The target is a DUF2508 family protein from Anaerotruncus colihominis, possibly a single domain of it. Its site is a helical surface that mixes hydrophobic and charged side chains, and the binder was an antibody Fv.

Target sequence: MFKSRQKGKEHMNISTLECIHKLLKDKTEEINKKEREAQKLLYELQESDTADESLIKKQETIANAYEKYYIKLVRALNDFVDQDW

Starting Fv: VH: DVQLKQSGSSLVQPSQSLSVTCTVSGFSLTSHSVHWVRQSPGKGLEWLGVIWKDGETDYNAAFISRLSITKDNSKSQVFFKMNSLQARDTAIYYCARSGYGYSGRAGMDYWGQGTSVTVSS VL: DIQVTQTPSSLSASLGGKVTITCKTSQDVDIFLAWYQHKPGKGPRLLIHYTRFLEPGIPSRFSGSGSGRDYSFSISNLEPEDIATYYCLQGGSGPTFGGGTKLEIK

This is the structural model for those sequences.
């Protein structure tokens, strides 16, 4: 996956880079799953006769927060992969 | 269960209009945008336009003069109208939901069954 | 308007092999690049969102990568069901499909 990009200079262990990449990818996938679950719950609340507007608004905020952080993690993962190590 | 079900005509004469209704279930039109895309043999997939959660629209510049997308949130329906059809508009027309998320930029994850439109000579 | 150049326009490959398709955009599209599979008689199927993340149920032999203006999509261990046309899609607002890549398997 990663290749050493610097000859004759400081160079990171390729195994360490692969470990970091896996941790970032796994966390990003976890947050995506949580976002999808939060969106599903939001829809269920919106269709419920018993949920009030305050509860729906709180759940909307939670779902949007997960999406926001998912996007940040995806950007961080892309930056990590593109970095000259 | 997320579904998008399409109606509308399948045979149109030149210069006539196409109308397609997309009825959605399993999600709210206030939580997802809905896009329209067509597939033609000569051009593959072409994005036509979107109606956003708030009811604003954006259209592909090539179609903006003859395309109108509206919706009724309470009926879970999106309405697509394209005027002045010609032979080159022969295609399969799809409605599609924005992917999960507030931003609507994760692609289009659920698609209607398609409305096959033939413009006769 | 963001232009998308998808290459190649067609591919032929062997079962069990690997193929790679590229999309180049006229502007930086950040993470917002998706990949679709389209088979005759069926609607398009979203495979990958945000450059590299698989949709639920999509096998791990599909992969995506890229950033900025240069994006790649690969299928490894090709199977007969992979015969299709593949498209990239850039952005959320004002999206543009690539021209498509028709995949044949010998």

All structures and outcomes here were computed from predicted interfaces, and none was measured. H: and L: mark the binder's heavy and light chains, numbered sequentially rather than by an antibody scheme; target residues have no prefix.

In the starting model, CDR-L2 lay across Y70, I71, V74 and L77, flanked by salt bridges from L:D30 to R75 and L:E55 to R36. CDR-H3 hydrogen-bonded to E67, and the backbone of H:G26 to Y43.

## Design 1: H:Y100G

Should H:Y100G be made, the prediction ran, recognition of the target would improve. This CDR-H3 tyrosine had rested against R36 and Q39, whereas glycine only grazed E67. However, the H:G101 backbone gained a hydrogen bond to E67, H:Y102 packed against that glutamate, and L:D30 settled onto R75. A small, flexible residue probably let the loop fit E67 more closely. The swap was carried forward.

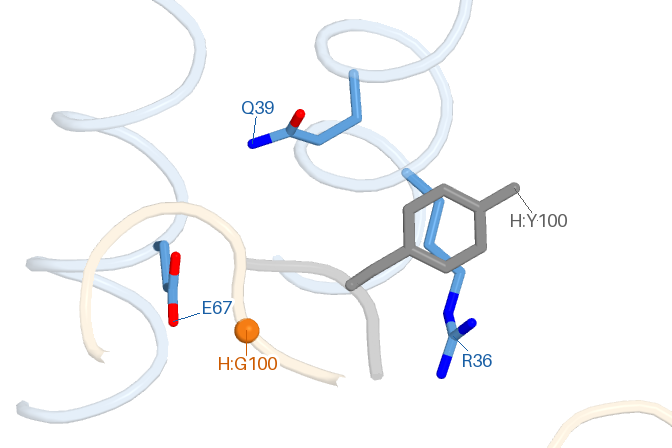
H:Y100G, with the old side chain in gray, the new residue in orange and the target's R36, Q39 and E67 in blue. In every panel, a dashed line is a polar contact in that particular model; only those that persist from model to model count as bonds in the text.

## Design 2: L:Y50V and L:F53N

The binder was altered by L:Y50V and L:F53N, and its predicted grip loosened greatly. In CDR-L2, L:Y50 had covered Y70, I71 and V74, and L:F53 had covered T28, V74 and L77. The variant could not be placed reliably, so its contacts are unknown. Losing so much aromatic surface plausibly weakened the hydrophobic core of the interface.

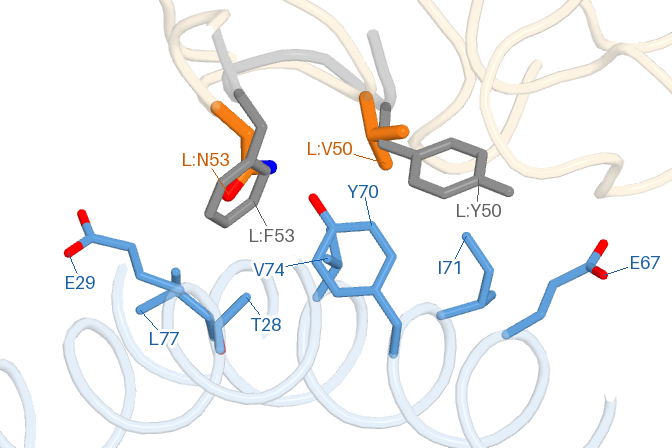
L:Y50V and L:F53N beside T28, Y70, I71, V74 and L77.

## Design 3: H:Y102F

The H:Y102F variant brought no predicted gain or loss, and was not kept. Phenylalanine preserved this CDR-H3 position's contact with N64 and its backbone hydrogen bond to E67, though not the packing against E67. The hydroxyl appeared dispensable.

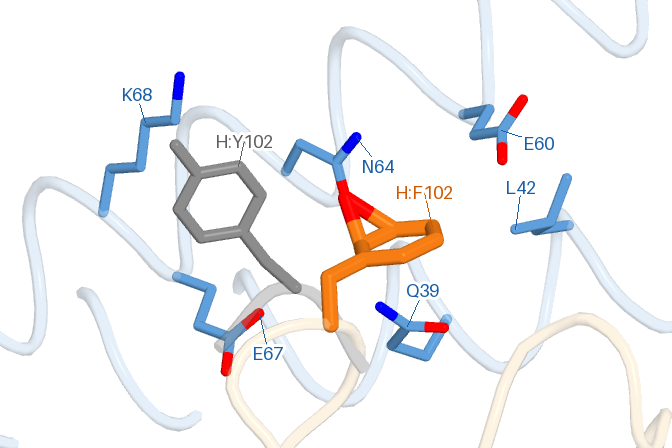
H:Y102F near N64, E67 and K68.

## Design 4: L:Y50I

Due to L:Y50I, the modelled interaction was severely undermined. Isoleucine held V74 but lost Y70 and I71. Packing also lapsed between H:Y102 and N64, L:D30 and R75, and L:I31 and I71. Hydrophobicity alone seemed insufficient, since a short, branched side chain cannot span what a ring does.

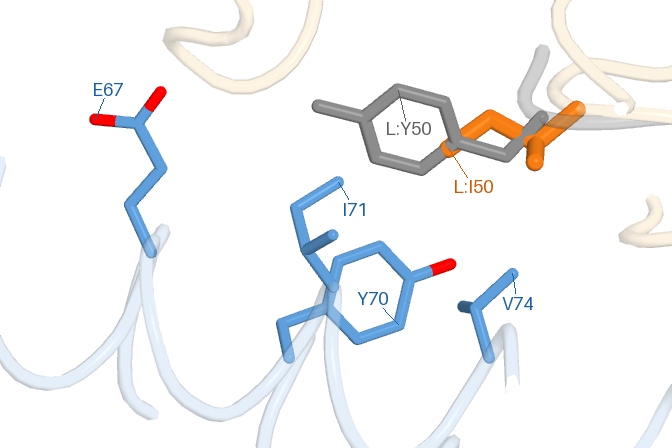
L:Y50I facing Y70, I71 and V74.

## Design 5: H:G100Y and H:S103H

With H:G100Y and H:S103H made, recognition was predicted to deteriorate. The restored tyrosine leaned on E35 and R36. The hydrogen bonds from H:S103 to E67 gave way to a glancing histidine contact, and H:G101 lost its bond there too. Undoing design 1 likely contributed, though the histidine's share could not be separated.

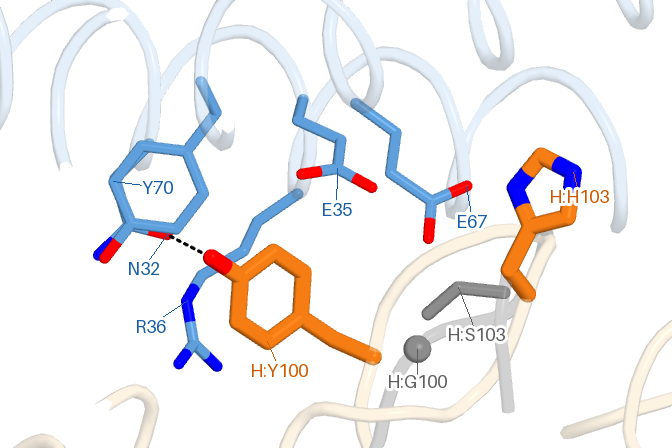
H:G100Y and H:S103H near E35, R36 and E67, with the old binder laid onto the new pose.

## Design 6: H:E56S and L:T51I

The swaps H:E56S and L:T51I tightened the computed grip. Neither residue at H:56, in CDR-H2, made lasting contact with the target, and both at L:51, in CDR-L2, merely brushed N78. Elsewhere, N78 gained a backbone hydrogen bond from L:Y50 and packing from L:R52, while H:Y102 shifted from N64 to I71. Hydrogen bonds from H:S31 to Q46 and H:G101 to E67 were lost. The benefit looked indirect, and the contacts do not clearly explain it. Both swaps were carried forward.

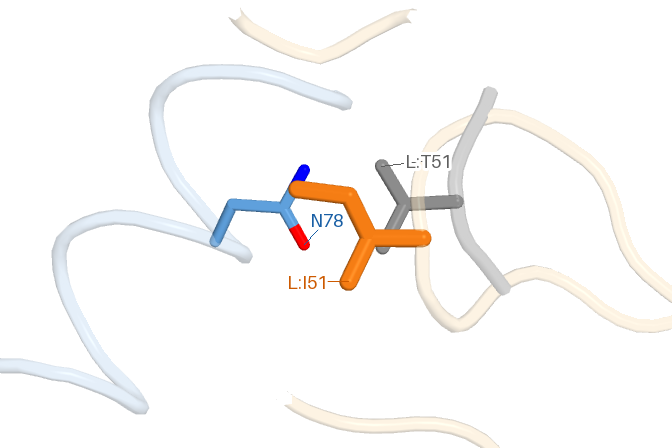
L:T51I next to N78.

## Design 7: L:I51N and L:P56Q

The L:I51N and L:P56Q variant was dropped, being predicted to bind worse. Asparagine stayed at the fringe of N78, but glutamine gave up the proline's packing against R36. Framework residue L:H49 also let go of Y70, although hydrogen bonds formed from H:T30 to Q46 and H:G101 to E67. Proline's rigidity may have supported CDR-L2, but either swap could have been responsible.

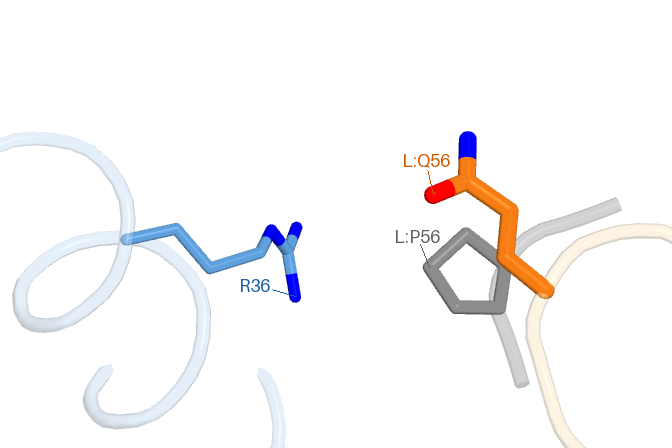
L:P56Q beside R36.

## Design 8: H:F27Y and L:Y50W

Owing to H:F27Y and L:Y50W, the predicted interaction was greatly weakened. At H:27, in CDR-H1, either ring only skimmed Y43. Tryptophan kept the packing of L:Y50 against Y70 and V74 and added I71, but lost the backbone hydrogen bond to N78. H:Y102 and L:I31 gained packing as well, so more contact did not mean a better design. The larger ring may have fitted awkwardly.

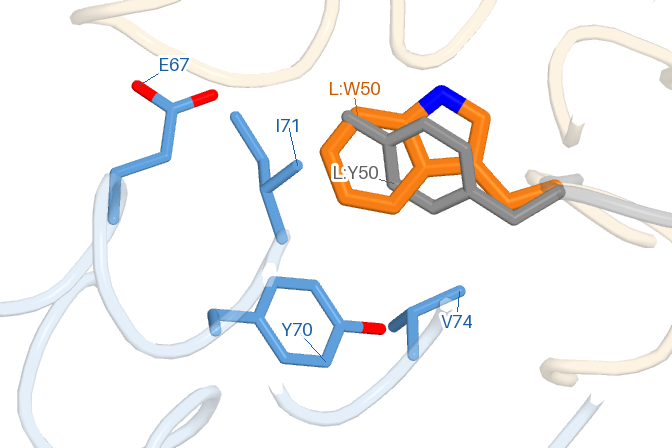
L:Y50W against Y70, I71 and V74.

## Design 9: H:F27Y and L:I31D

Were H:F27Y and L:I31D made, recognition was expected to deteriorate. H:27 again hardly reached Y43. In CDR-L1, isoleucine had lain against R75; aspartate instead packed and hydrogen-bonded with N78, bringing its negative charge close to D79. L:Y50 also lost Y70, and H:Y102 lost I71. Repulsion and lost packing plausibly outweighed the new hydrogen bonding.

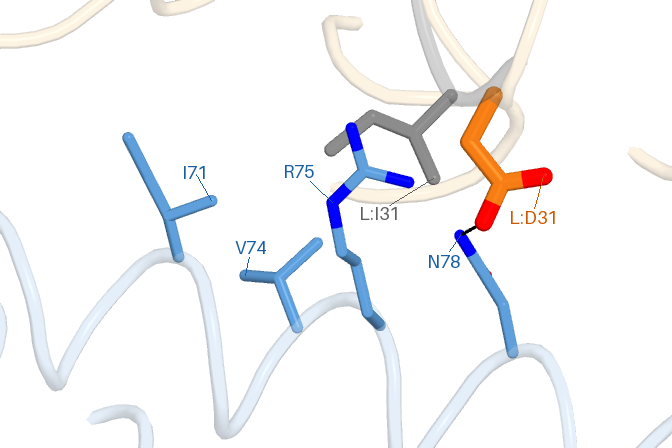
L:I31D among I71, V74, R75 and N78.

## Design 10: H:G26L and L:I31L

Altering the binder by H:G26L and L:I31L left its predicted grip about as it was. In CDR-H1, leucine traded glycine's backbone hydrogen bond to Y43 for packing against it. The leucine at L:31 retained R75 and added V74, suggesting room for another aliphatic shape. Neither swap was kept.

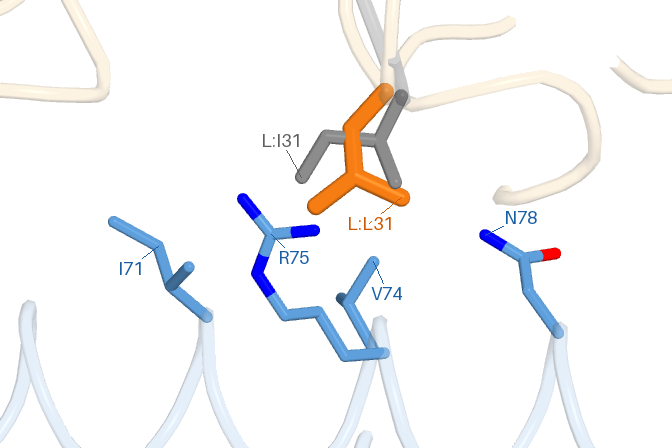
L:I31L near V74 and R75.

## Design 11: H:M108L and L:F53M

The H:M108L and L:F53M variant was a keeper, predicted to bind better. H:108, in CDR-H3, had no stable target contact before or after. At L:53, methionine kept T28 and V74 and exchanged L77 for Y70. L:R52 took up L77, L:I31 reached V74, and H:Y102 moved from I71 to E67, while L:Y50 lost its backbone bond to N78. A flexible hydrophobic chain may suit this patch, though an internal effect of H:M108L is also possible. Both swaps joined the best design so far.

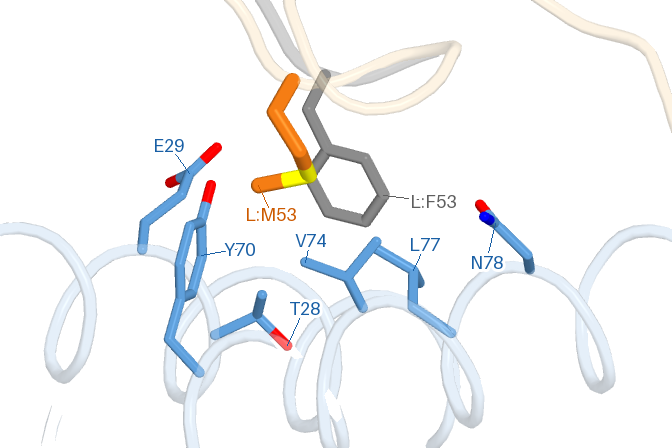
L:F53M among T28, Y70, V74 and L77.

## Design 12: H:H32Y and H:G101P

After H:H32Y and H:G101P, the modelled interaction was essentially undisturbed. At H:32, in CDR-H1, both side chains only grazed Q39. The H:G101 backbone was bonded to E67 in the best design so far; proline, which has no amide hydrogen to donate, packed against Q39 instead. The exchange may have evened out, and neither swap was retained.

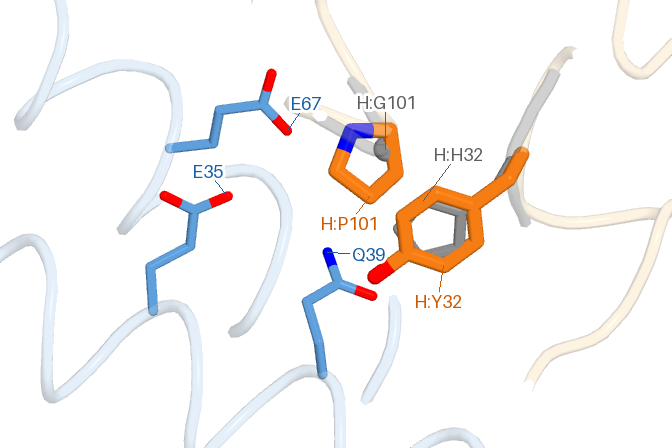
H:H32Y and H:G101P near E35, Q39 and E67.

## Design 13: H:F27Y and L:R52W

Should H:F27Y and L:R52W be made, the model indicated, recognition would suffer. The CDR-L2 arginine had lain along L77 and V81, hydrogen-bonded to N78 and formed a salt bridge with D82. Tryptophan kept only L77, apparently a poor substitute for a long chain with a charged tip. H:27 remained marginal at Y43, and H:G26 lost its bond there. New contacts from H:H32 to Q39 and H:Y102 to K68 did not compensate.

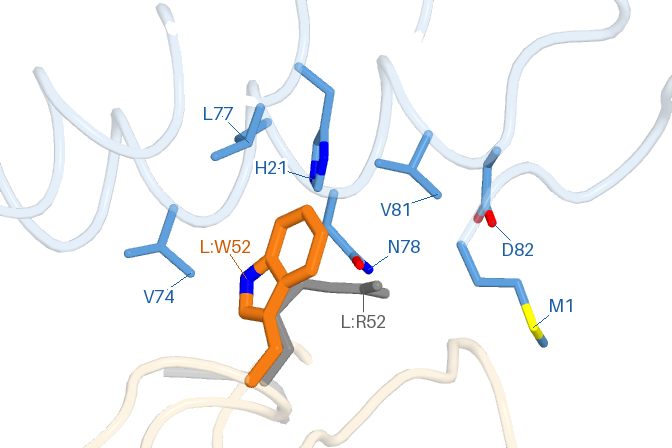
L:R52W beside L77, N78, V81 and D82.

## Design 14: H:G101P and H:S103L

The binder was altered by H:G101P and H:S103L, and its computed grip stayed much the same. Proline replaced the backbone bond to E67 with packing against Q39, A63 and E67. Leucine lost serine's side-chain bond to E67 but kept the backbone one and reached I71. The H:G104 backbone also bonded to E67, which perhaps helped offset the losses. The pair was not kept.

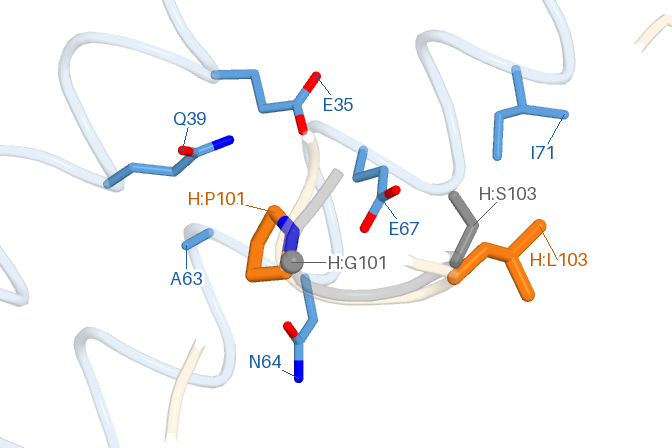
H:G101P and H:S103L around Q39, A63, E67 and I71.

## Design 15: H:F27Y

The H:F27Y variant was predicted to bind about equally well, and was set aside. Tyrosine, like phenylalanine, scarcely met Y43, and the H:G26 bond to Y43 disappeared at little apparent cost. This points to L:R52W as the liability in design 13. It also implicates L:Y50W and L:I31D in designs 8 and 9, less firmly because those had an earlier parent.

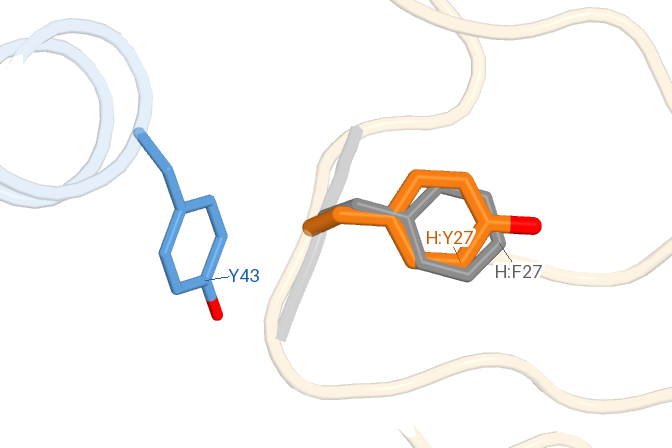
H:F27Y next to Y43.

## Design 16: H:G26K and L:Y50W

Due to H:G26K and L:Y50W, the predicted interaction was undermined. Lysine lost glycine's backbone bond and only brushed Y43, while tryptophan covered Y70, I71 and V74 as tyrosine had. Contacts were even gained elsewhere, with Q39, K68 and N78, so they explain the result poorly. Tryptophan's bulk was again a suspect, though it was never tested alone.

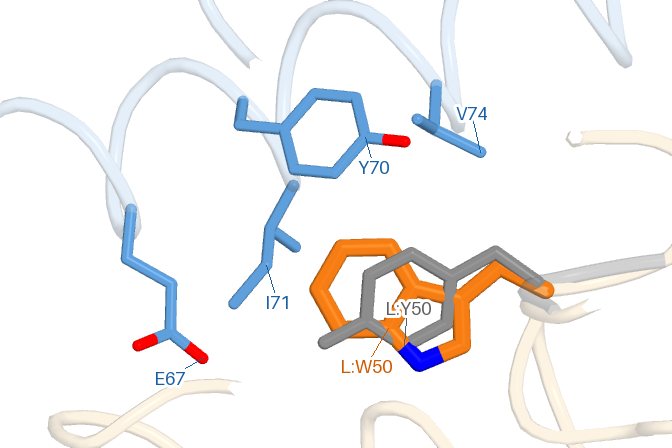
L:Y50W facing E67, Y70, I71 and V74.

## The overall best

Design 11 finished best, carrying H:E56S, H:Y100G, H:M108L, L:T51I and L:F53M. Its interface was modelled with confidence, and it was predicted to bind far better than the starting Fv.

Final Fv: VH: DVQLKQSGSSLVQPSQSLSVTCTVSGFSLTSHSVHWVRQSPGKGLEWLGVIWKDGSTDYNAAFISRLSITKDNSKSQVFFKMNSLQARDTAIYYCARSGGGYSGRAGLDYWGQGTSVTVSS VL: DIQVTQTPSSLSASLGGKVTITCKTSQDVDIFLAWYQHKPGKGPRLLIHYIRMLEPGIPSRFSGSGSGRDYSFSISNLEPEDIATYYCLQGGSGPTFGGGTKLEIK

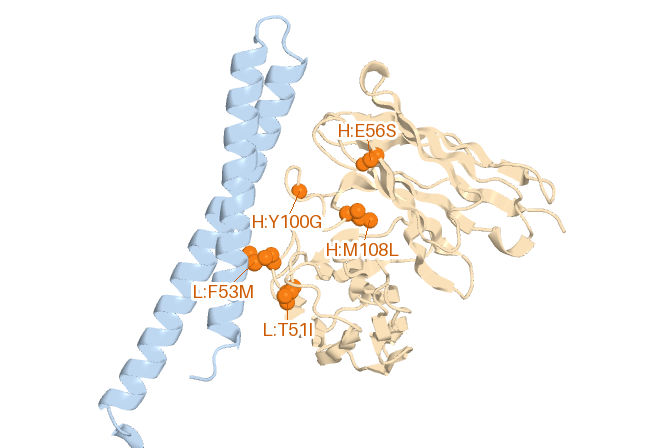
The whole final complex, with the target in pale blue, the binder in pale orange and the side chains that differ from the start as orange spheres.

## What this target wants

The predictions favor a binder whose light chain covers the hydrophobic patch at Y70, I71 and V74. That means tyrosine at L:50, a sizeable hydrophobic residue such as methionine at L:53, and isoleucine or leucine at L:31. Arginine suits L:52, where it can lie along L77 and V81 and still reach N78 and D82. Around this core, the best model kept L:H49 on Y70, L:P56 on R36, and the acidic L:D30 and L:E55 opposite R75 and R36.

In CDR-H3, they favor glycine at H:100 and a backbone that hydrogen-bonds to E67. The neighbouring positions were more forgiving, accepting phenylalanine at H:102, or proline at H:101 together with leucine at H:103.

The predictions argue against small branched residues at L:50, tryptophan at L:52 and tyrosine at H:100. On the weaker evidence of paired swaps, they also disfavor tryptophan at L:50, glutamine at L:56, and a negative charge at L:31 near D79.